Engineer: One arginine stands out at this site, the only charged residue in a patch that is otherwise greasy or neutral. The target is a DUF4878 domain-containing protein from Capnocytophaga, and the binder is a 92-residue minibinder. Here are both chains.
Target: MKYYLYATASLVFALIGCNHKQQNSPEAAVEGFITAVNKNDFAQAKLYGDSTVIARMTQIEEMLGVYKGEIPQNPKIDFKVIEVTPTDPQSAIVTYSISAEETYKQLKVRQIEGQWKVTLDLQEAVPTQP
Starting binder: SNFKVKSLHASATAFSPTLSFVIYDKKEGKTYILSIKVEDGEVSLYLSEDDNPDELLDDEEKIRELLKFLFPDNAKELAKGLPPKVRKFISQ

Here is the predicted structure of the unmutated complex.
Amino acid sequence: MKYYLYATASLVFALIGCNHKQQNSPEAAVEGFITAVNKNDFAQAKLYGDSTVIARMTQIEEMLGVYKGEIPQNPKIDFKVIEVTPTDPQSAIVTYSISAEETYKQLKVRQIEGQWKVTLDLQEAVPTQP
Amino acid sequence: SNFKVKSLHASATAFSPTLSFVIYDKKEGKTYILSIKVEDGEVSLYLSEDDNPDELLDDEEKIRELLKFLFPDNAKELAKGLPPKVRKFISQ
Repeated sequence: MKYYLYATASLVFALIGCNHKQQNSPEAAVEGFITAVNKNDFAQAKLYGDSTVIARMTQIEEMLGVYKGEIPQNPKIDFKVIEVTPTDPQSAIVTYSISAEETYKQLKVRQIEGQWKVTLDLQEAVPTQP
Repeated sequence: SNFKVKSLHASATAFSPTLSFVIYDKKEGKTYILSIKVEDGEVSLYLSEDDNPDELLDDEEKIRELLKFLFPDNAKELAKGLPPKVRKFISQ
């Protein structure tokens, strides 16, 4: 056991509630999540996901905690939903793109307490391939 | 420093958390991508060039140089604690 990236990030939740968009659809949940991740705003990204997303974003924040440089402003993405594939009444797969990059990407969403949330559930779903 | 971080990307679709730094090397005039992946409590490092991102480089010296730039206070610990060297980066 020897490979550790420890970070503690502390934070302030001042205005999140005021600016939080309702997650009324699979598309909106994925767009909010991907947009927040592209801004390297992992606190906001957590708002669009379930406990698996919260855990993953927390781990990324911990990895970044030892990085002392400036967080760069990433290029703007051109997010587009290609397809939403319902898998059951409260779950779906959202196929999307973020640029002219040819590889479509997929994220799973599920409805939790009336809101659609991104999930990084590790089901043994075989990689669905670009 | 000879390096500039141009962008920083977290993977949203990977099965493990991955953080990728896109770094311009002013001395060489090249842009590198150093990816840091955590899996089962172990950290793996992947290096590629921006103009050929799918071809992983087996250049431990460059990886150490970039780590010292990104994490100057932790470079020795990160390098020592990351024995899944460049080899793991190629085949995993």

Analyst: That arginine is the target's Arg56, on a helix. The backbone of the binder's Ala14 and Phe15 hydrogen-bonds to it, and the binder's Pro17 lies against it. Nearby, the binder's first two strands cover a hydrophobic stretch that includes the target's Phe42, Ile60, Met63 and Leu64, then Tyr67, Ile71 and Pro72. Everything here is computed: a structure prediction model supplies the poses, and its interface score, not a laboratory assay, settles each outcome.

Engineer: Start with V38I, on the binder's third strand. Does one more carbon matter?

Analyst: The predicted effect is neutral, so the incumbent stays. Val38 sits against the target's Met63, and Ile38 does the same. The two side chains are both greasy and close in size, which probably explains the tie.

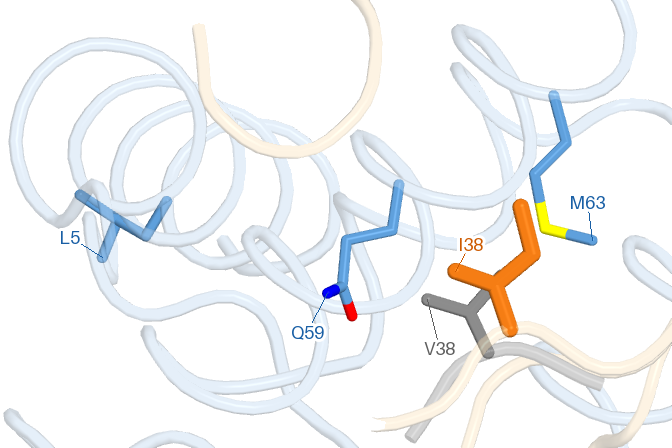
V38I in close-up, with the old side chain gray, the new one orange, and the target's Leu5, Gln59 and Met63 blue. In every panel, a dashed line is a polar contact in that particular model; some don't hold up in repeat predictions, and the text doesn't count them.

Engineer: Next is A10M, a long side chain in place of a very small one on the first strand.

Analyst: This variant is far inferior by the score, and the incumbent keeps Ala10. The alanine touches the target's Phe42 and Ile60. Met10 reaches those two plus Val37 and Met57, but the pose shifts and the binder's Leu8 loses the target's Pro72. The likely reason is size: the longer side chain seems to gain its contacts by pushing the binder out of place.

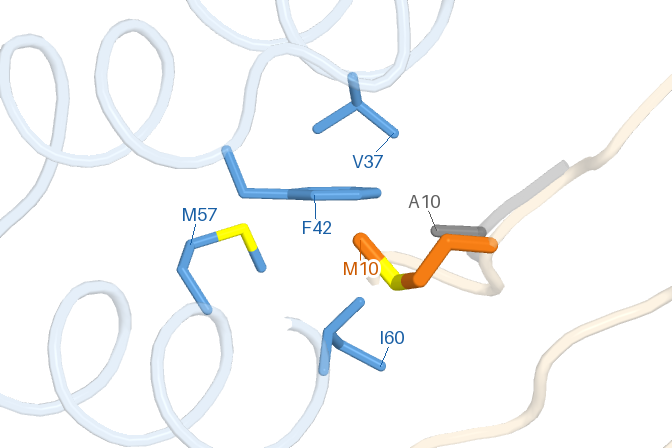
A10M in close-up, with the target's Val37, Phe42, Met57 and Ile60.

Engineer: Now three mutations together: K6Q on the first strand, F15Y in the loop after it, and F71L in a loop further along.

Analyst: The variant ranks level with the incumbent, which is unchanged. Residue 6 only grazes the target's Pro72 and Gln73, before and after. Tyr15 keeps the backbone hydrogen bond to Arg56, though its side chain leaves the target's Leu122 for Glu124, Ala125 and Pro127. Leu71 still touches Val66 and Tyr67, as Phe71 does. The main contacts survive, which may be why little changes.

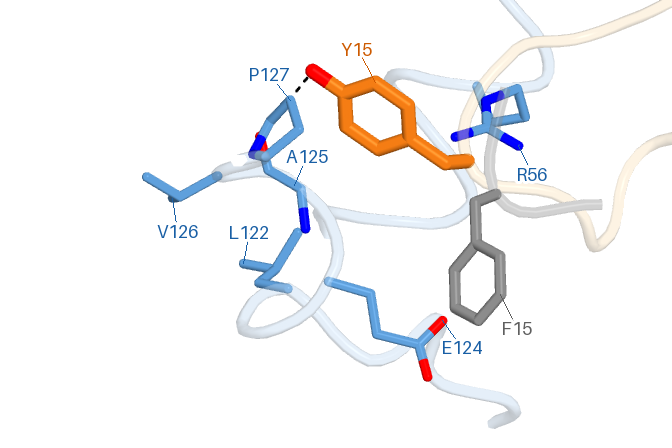
F15Y in close-up, with the target's Arg56, Leu122, Glu124, Ala125, Val126 and Pro127.

Engineer: Back to position 10 with A10Y, joined by G41L in a loop and G81E on the second helix.

Analyst: Predicted affinity is lower, and none of the three is carried forward. Tyr10 reaches the target's Val37, Arg56 and Met57 as well as Phe42 and Ile60, and Leu41 finds Met63. Glu81, like Gly81, stays clear of the target. Yet the pose shifts again, and the backbone hydrogen bonds from residues 14 and 15 to Arg56 disappear. A bulky ring at position 10 is a plausible cause, but the variant doesn't separate it from the other two mutations.

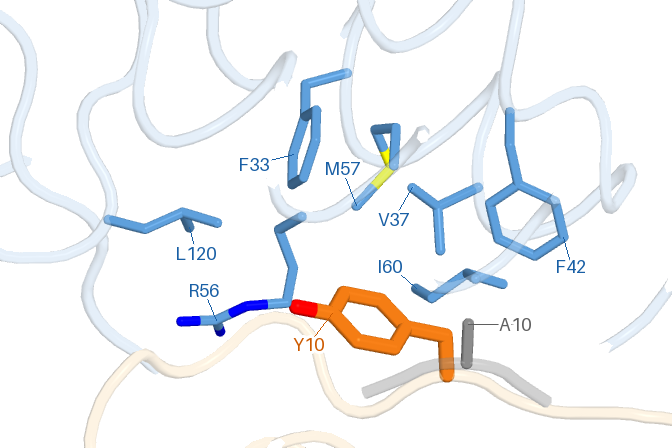
A10Y in close-up, with the target's Phe33, Val37, Phe42, Arg56, Met57, Ile60 and Leu120.

Engineer: What about L78F, also on the second helix?

Analyst: No real change by the score, so Leu78 remains. Neither the leucine nor the phenylalanine makes a lasting contact with the target. With no partner across the interface, the swap has little to act on.

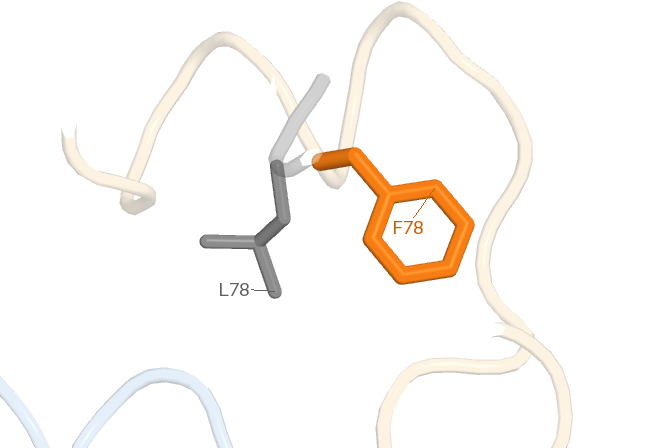
L78F in close-up, with the old binder laid onto the new pose and no target residue close enough to be drawn.

Engineer: Another triple: K6R, F15Y again, and L70Q on the first helix.

Analyst: This one ranks lower, and the incumbent stands. Arg6 grazes the same two target residues as Lys6. Tyr15 keeps both the backbone hydrogen bond to Arg56 and the contact with Leu122. Gln70 still touches the target's Tyr67, but it is polar where leucine is greasy, and that may suit the aromatic ring less well. It remains a guess, since the three mutations arrive together.

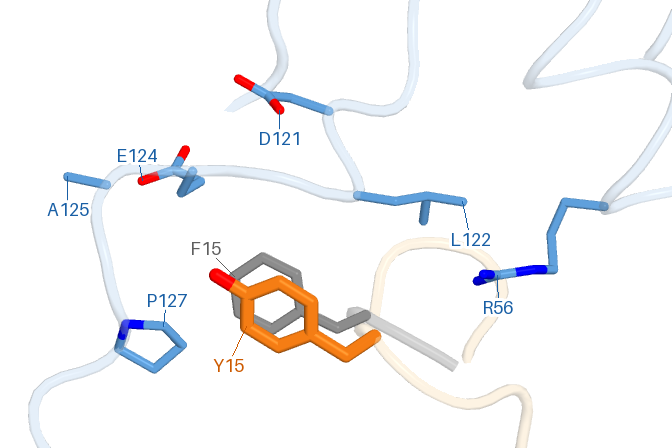
F15Y in close-up, with the target's Arg56, Asp121, Leu122, Glu124, Ala125 and Pro127.

Engineer: Then K6Q and F15Y once more, this time with L19M on the second strand.

Analyst: The predicted effect is strongly negative, and nothing is kept. Met19 holds the target's Met63 and Leu64 and adds Ile60. The trouble shows elsewhere: residue 15 loses its backbone hydrogen bond to Arg56 and merely brushes the target's tail, while Pro17 loses Gln59. Losing a polar bond to a charged residue could well be costly. F15Y keeps that bond in both earlier variants, so tyrosine alone doesn't account for the loss.

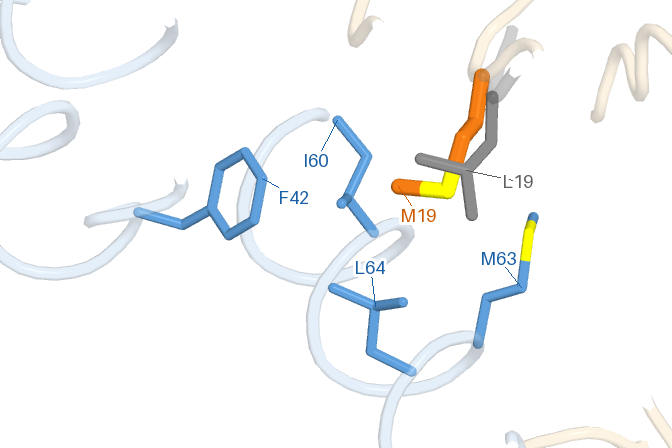
L19M in close-up, with the target's Phe42, Ile60, Met63 and Leu64.

Engineer: T13W puts a large aromatic in the loop after the first strand.

Analyst: The score calls it a tie, and Thr13 stays. The threonine lies against the target's Leu107, whereas Trp13 turns to Thr128 and Gln129. One small contact gives way to others with more polar partners, which perhaps leaves no net gain.

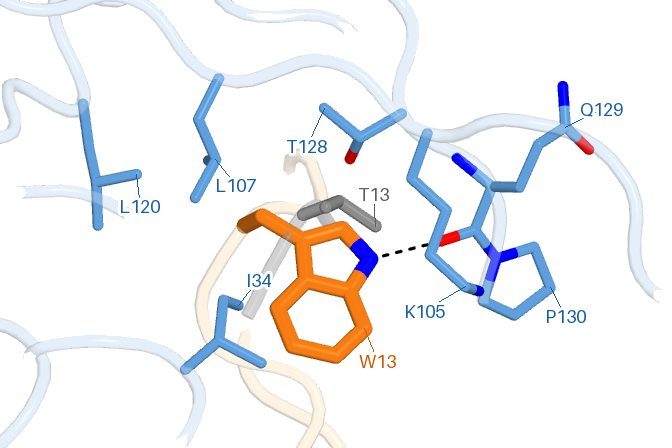
T13W in close-up, with the target's Ile34, Lys105, Leu107, Leu120, Thr128, Gln129 and Pro130.

Engineer: P84L, on the third helix?

Analyst: Predicted affinity is essentially unchanged, and the incumbent keeps Pro84. Neither side chain has a lasting contact with the target, so a neutral result is unsurprising.

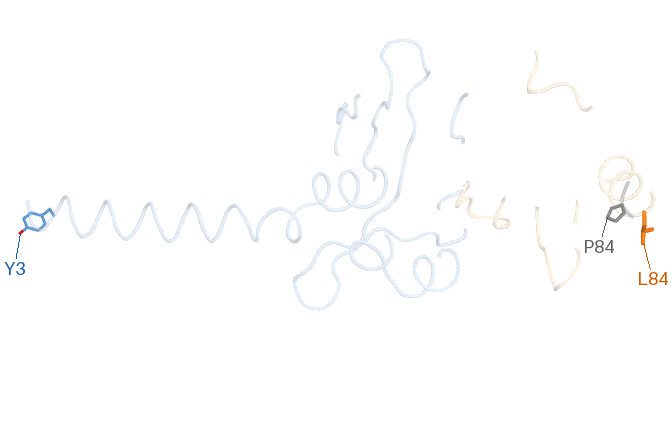
P84L in close-up, with the target's Tyr3.

Engineer: And A14F, right beside the arginine contact?

Analyst: It ranks about even, so Ala14 stays. The backbone hydrogen bond to Arg56 is intact, and the new ring also meets the target's Leu122. The contacts don't explain why that addition brings no benefit.

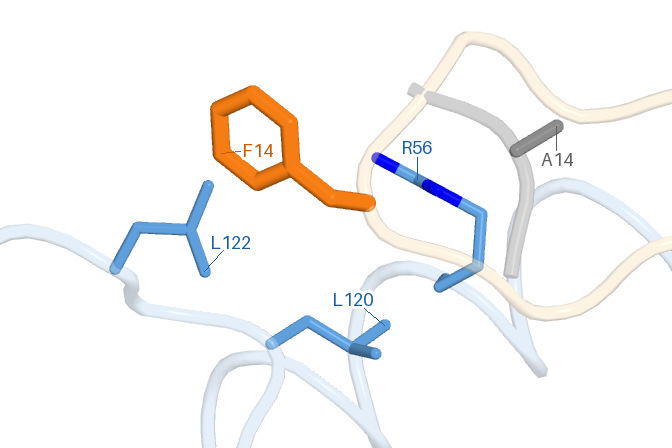
A14F in close-up, with the old binder laid onto the new pose and the target's Arg56, Leu120 and Leu122.

Engineer: L8I, on the first strand, only changes where the side chain branches.

Analyst: It is superior by the score, and Ile8 joins the incumbent. The backbone hydrogen bonds to the target's Asn40 and Asn74 remain, as do the side chain's contacts with Leu64, Ile71 and Pro72. What changes is that the side chain leaves Asn40 and meets Tyr67. Trading a polar neighbour for an aromatic one plausibly suits a greasy side chain.

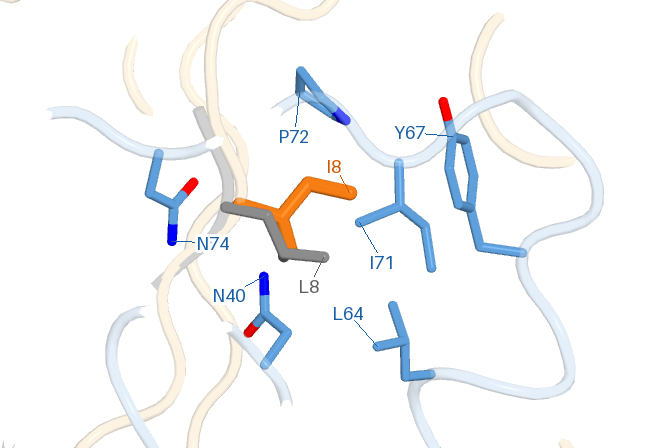
L8I in close-up, with the target's Asn40, Leu64, Tyr67, Ile71, Pro72 and Asn74.

Engineer: With Ile8 in place, try A10V, a modest increase in size.

Analyst: The variant ranks lower, and Ala10 stays. Val10 keeps the target's Phe42 and Ile60 and adds Val37, with no contact reported lost. As with methionine, more contact comes with a worse prediction, so the likeliest reading is that the space here is tight.

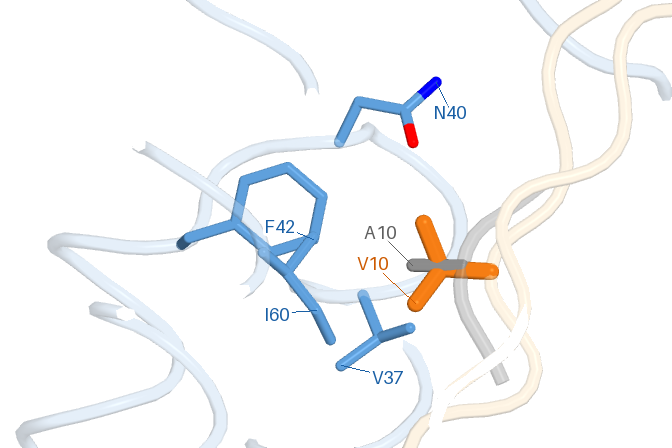
A10V in close-up, with the target's Val37, Asn40, Phe42 and Ile60.

Engineer: Three more at once: A12V and F15P in the loop after the first strand, and Y46G on the fourth strand.

Analyst: The predicted effect is positive, and all three mutations enter the incumbent. Ala12 touches only the target's Phe33, while Val12 also reaches Ile34 and Val37. Pro15 gives up the side-chain contact with Leu122 but keeps the backbone hydrogen bond to Arg56. Residue 46 has no lasting contact in either form. The larger greasy side chain at 12 is a reasonable candidate for the gain, but no variant tests it alone.

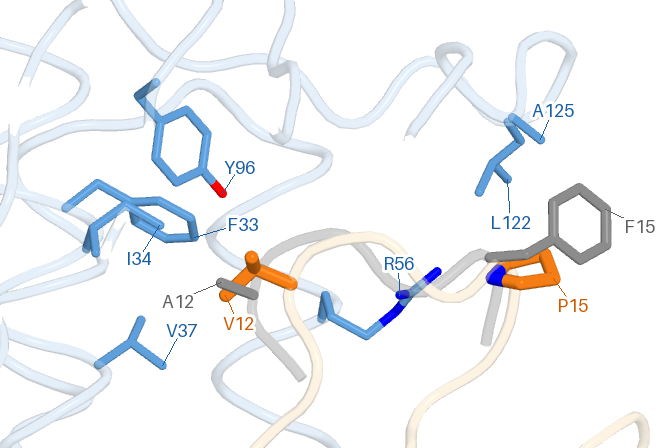
A12V and F15P in close-up, with the target's Phe33, Ile34, Val37, Arg56, Tyr96, Leu122 and Ala125.

Engineer: Position 13 again, now as T13Q.

Analyst: Level by the score, so Thr13 is retained. In the current incumbent the threonine just brushes the target's Tyr96 and Gln106. The Gln13 side chain hydrogen-bonds to Tyr96 and to the backbone of Gln106, and lies along Lys105. Those bonds may simply replace ones to water, which would leave little net benefit.

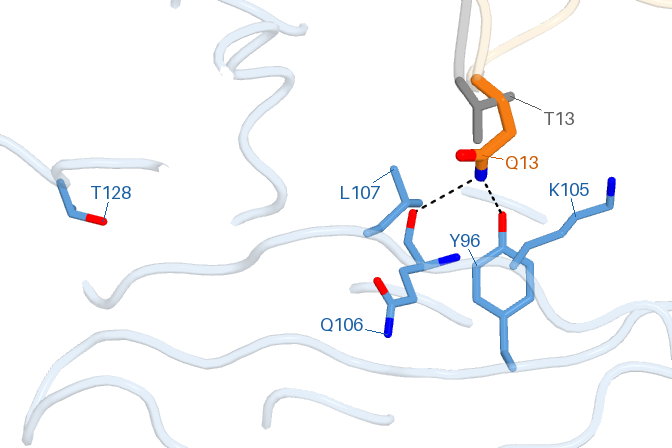
T13Q in close-up, with the target's Tyr96, Lys105, Gln106, Leu107 and Thr128.

Engineer: Next, K6F on the first strand, P17A in the loop and L70F on the first helix.

Analyst: Inferior by the score, and all three are dropped. Phe6 grazes the target no more firmly than Lys6. Phe70 keeps Tyr67 and adds a backbone hydrogen bond to the target's Lys68. Ala17 still touches Gln59 but loses Arg56, and the binder's His9 loses Asn74. Alanine's smaller size probably explains the lost Arg56 contact; which mutation lowers the ranking stays open.

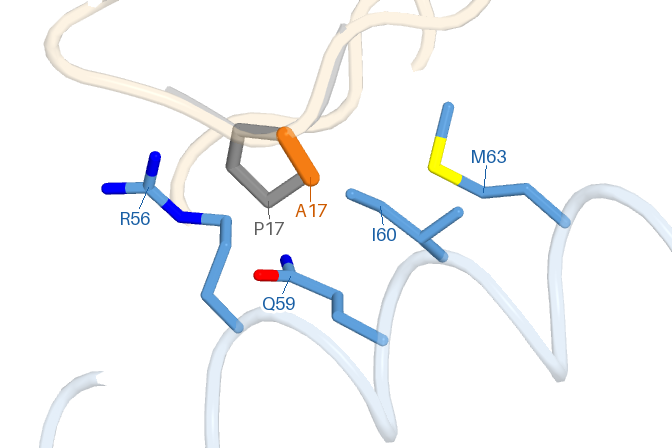
P17A in close-up, with the target's Arg56, Gln59, Ile60 and Met63.

Engineer: And V38F on the third strand, F71L in its loop and L78M on the second helix?

Analyst: Predicted affinity is lower, and the incumbent is unchanged. Phe38 still meets the target's Met63, and Met78 gains Val66. Leu71 keeps Val66 but loses Tyr67, perhaps because it is smaller than phenylalanine and not aromatic. F71L keeps both contacts in the earlier triple, so the blame can't be assigned here.

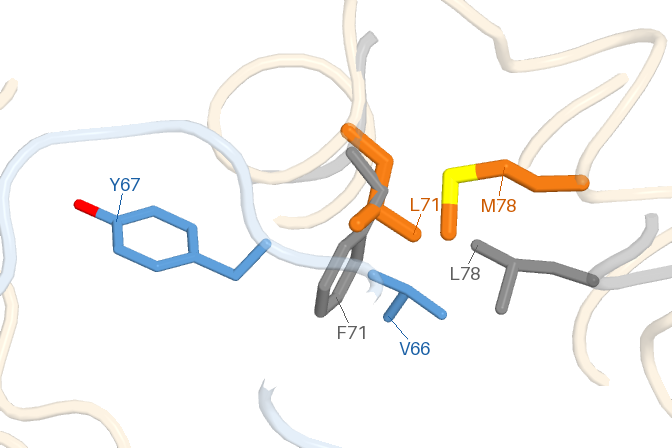
F71L and L78M in close-up, with the target's Val66 and Tyr67.

Engineer: Which design stands at the end, and how does it compare with the start?

Analyst: The one carrying L8I, A12V, F15P and Y46G. It ranks far higher than the starting design, and its interface is predicted with confidence.
Final binder: SNFKVKSIHASVTAPSPTLSFVIYDKKEGKTYILSIKVEDGEVSLGLSEDDNPDELLDDEEKIRELLKFLFPDNAKELAKGLPPKVRKFISQ

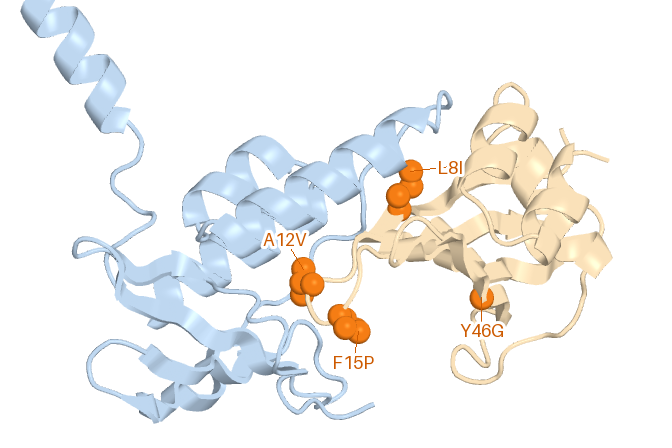
The whole final complex, with the target pale blue, the binder pale orange, and the side chains that differ from the start shown as orange spheres.

Engineer: So what does this target want from a binder?

Analyst: The predictions favor a compact, greasy first strand. Position 10 gives the clearest lesson: keep alanine, because valine and methionine each rank lower alone, and tyrosine does so in company. Position 8 wants a greasy side chain, with isoleucine preferred to leucine, over the target's Leu64, Tyr67, Ile71 and Pro72, while its backbone holds Asn40 and Asn74.

In the following loop, valine at 12 looks promising against Phe33, Ile34 and Val37, and proline at 15 is compatible with the backbone bond to Arg56, but both come from a shared gain. Protect that bond: the two variants that lose it at position 15 both rank lower. Keeping Pro17 against Arg56 and Gln59 also seems prudent.

Elsewhere, leucine at 19, valine or isoleucine at 38, leucine at 70 and phenylalanine at 71 cover Met63, Leu64, Val66 and Tyr67. Replacements at 19 and 70 appear only in losing groups, so the case for those leucines is suggestive. Positions 13 and 14 tolerate larger side chains without predicted benefit, and L78F and P84L, away from the target, change little.

Above all, avoid counting contacts as progress. At position 10, every larger side chain touches more of the target, and every variant carrying one ranks lower.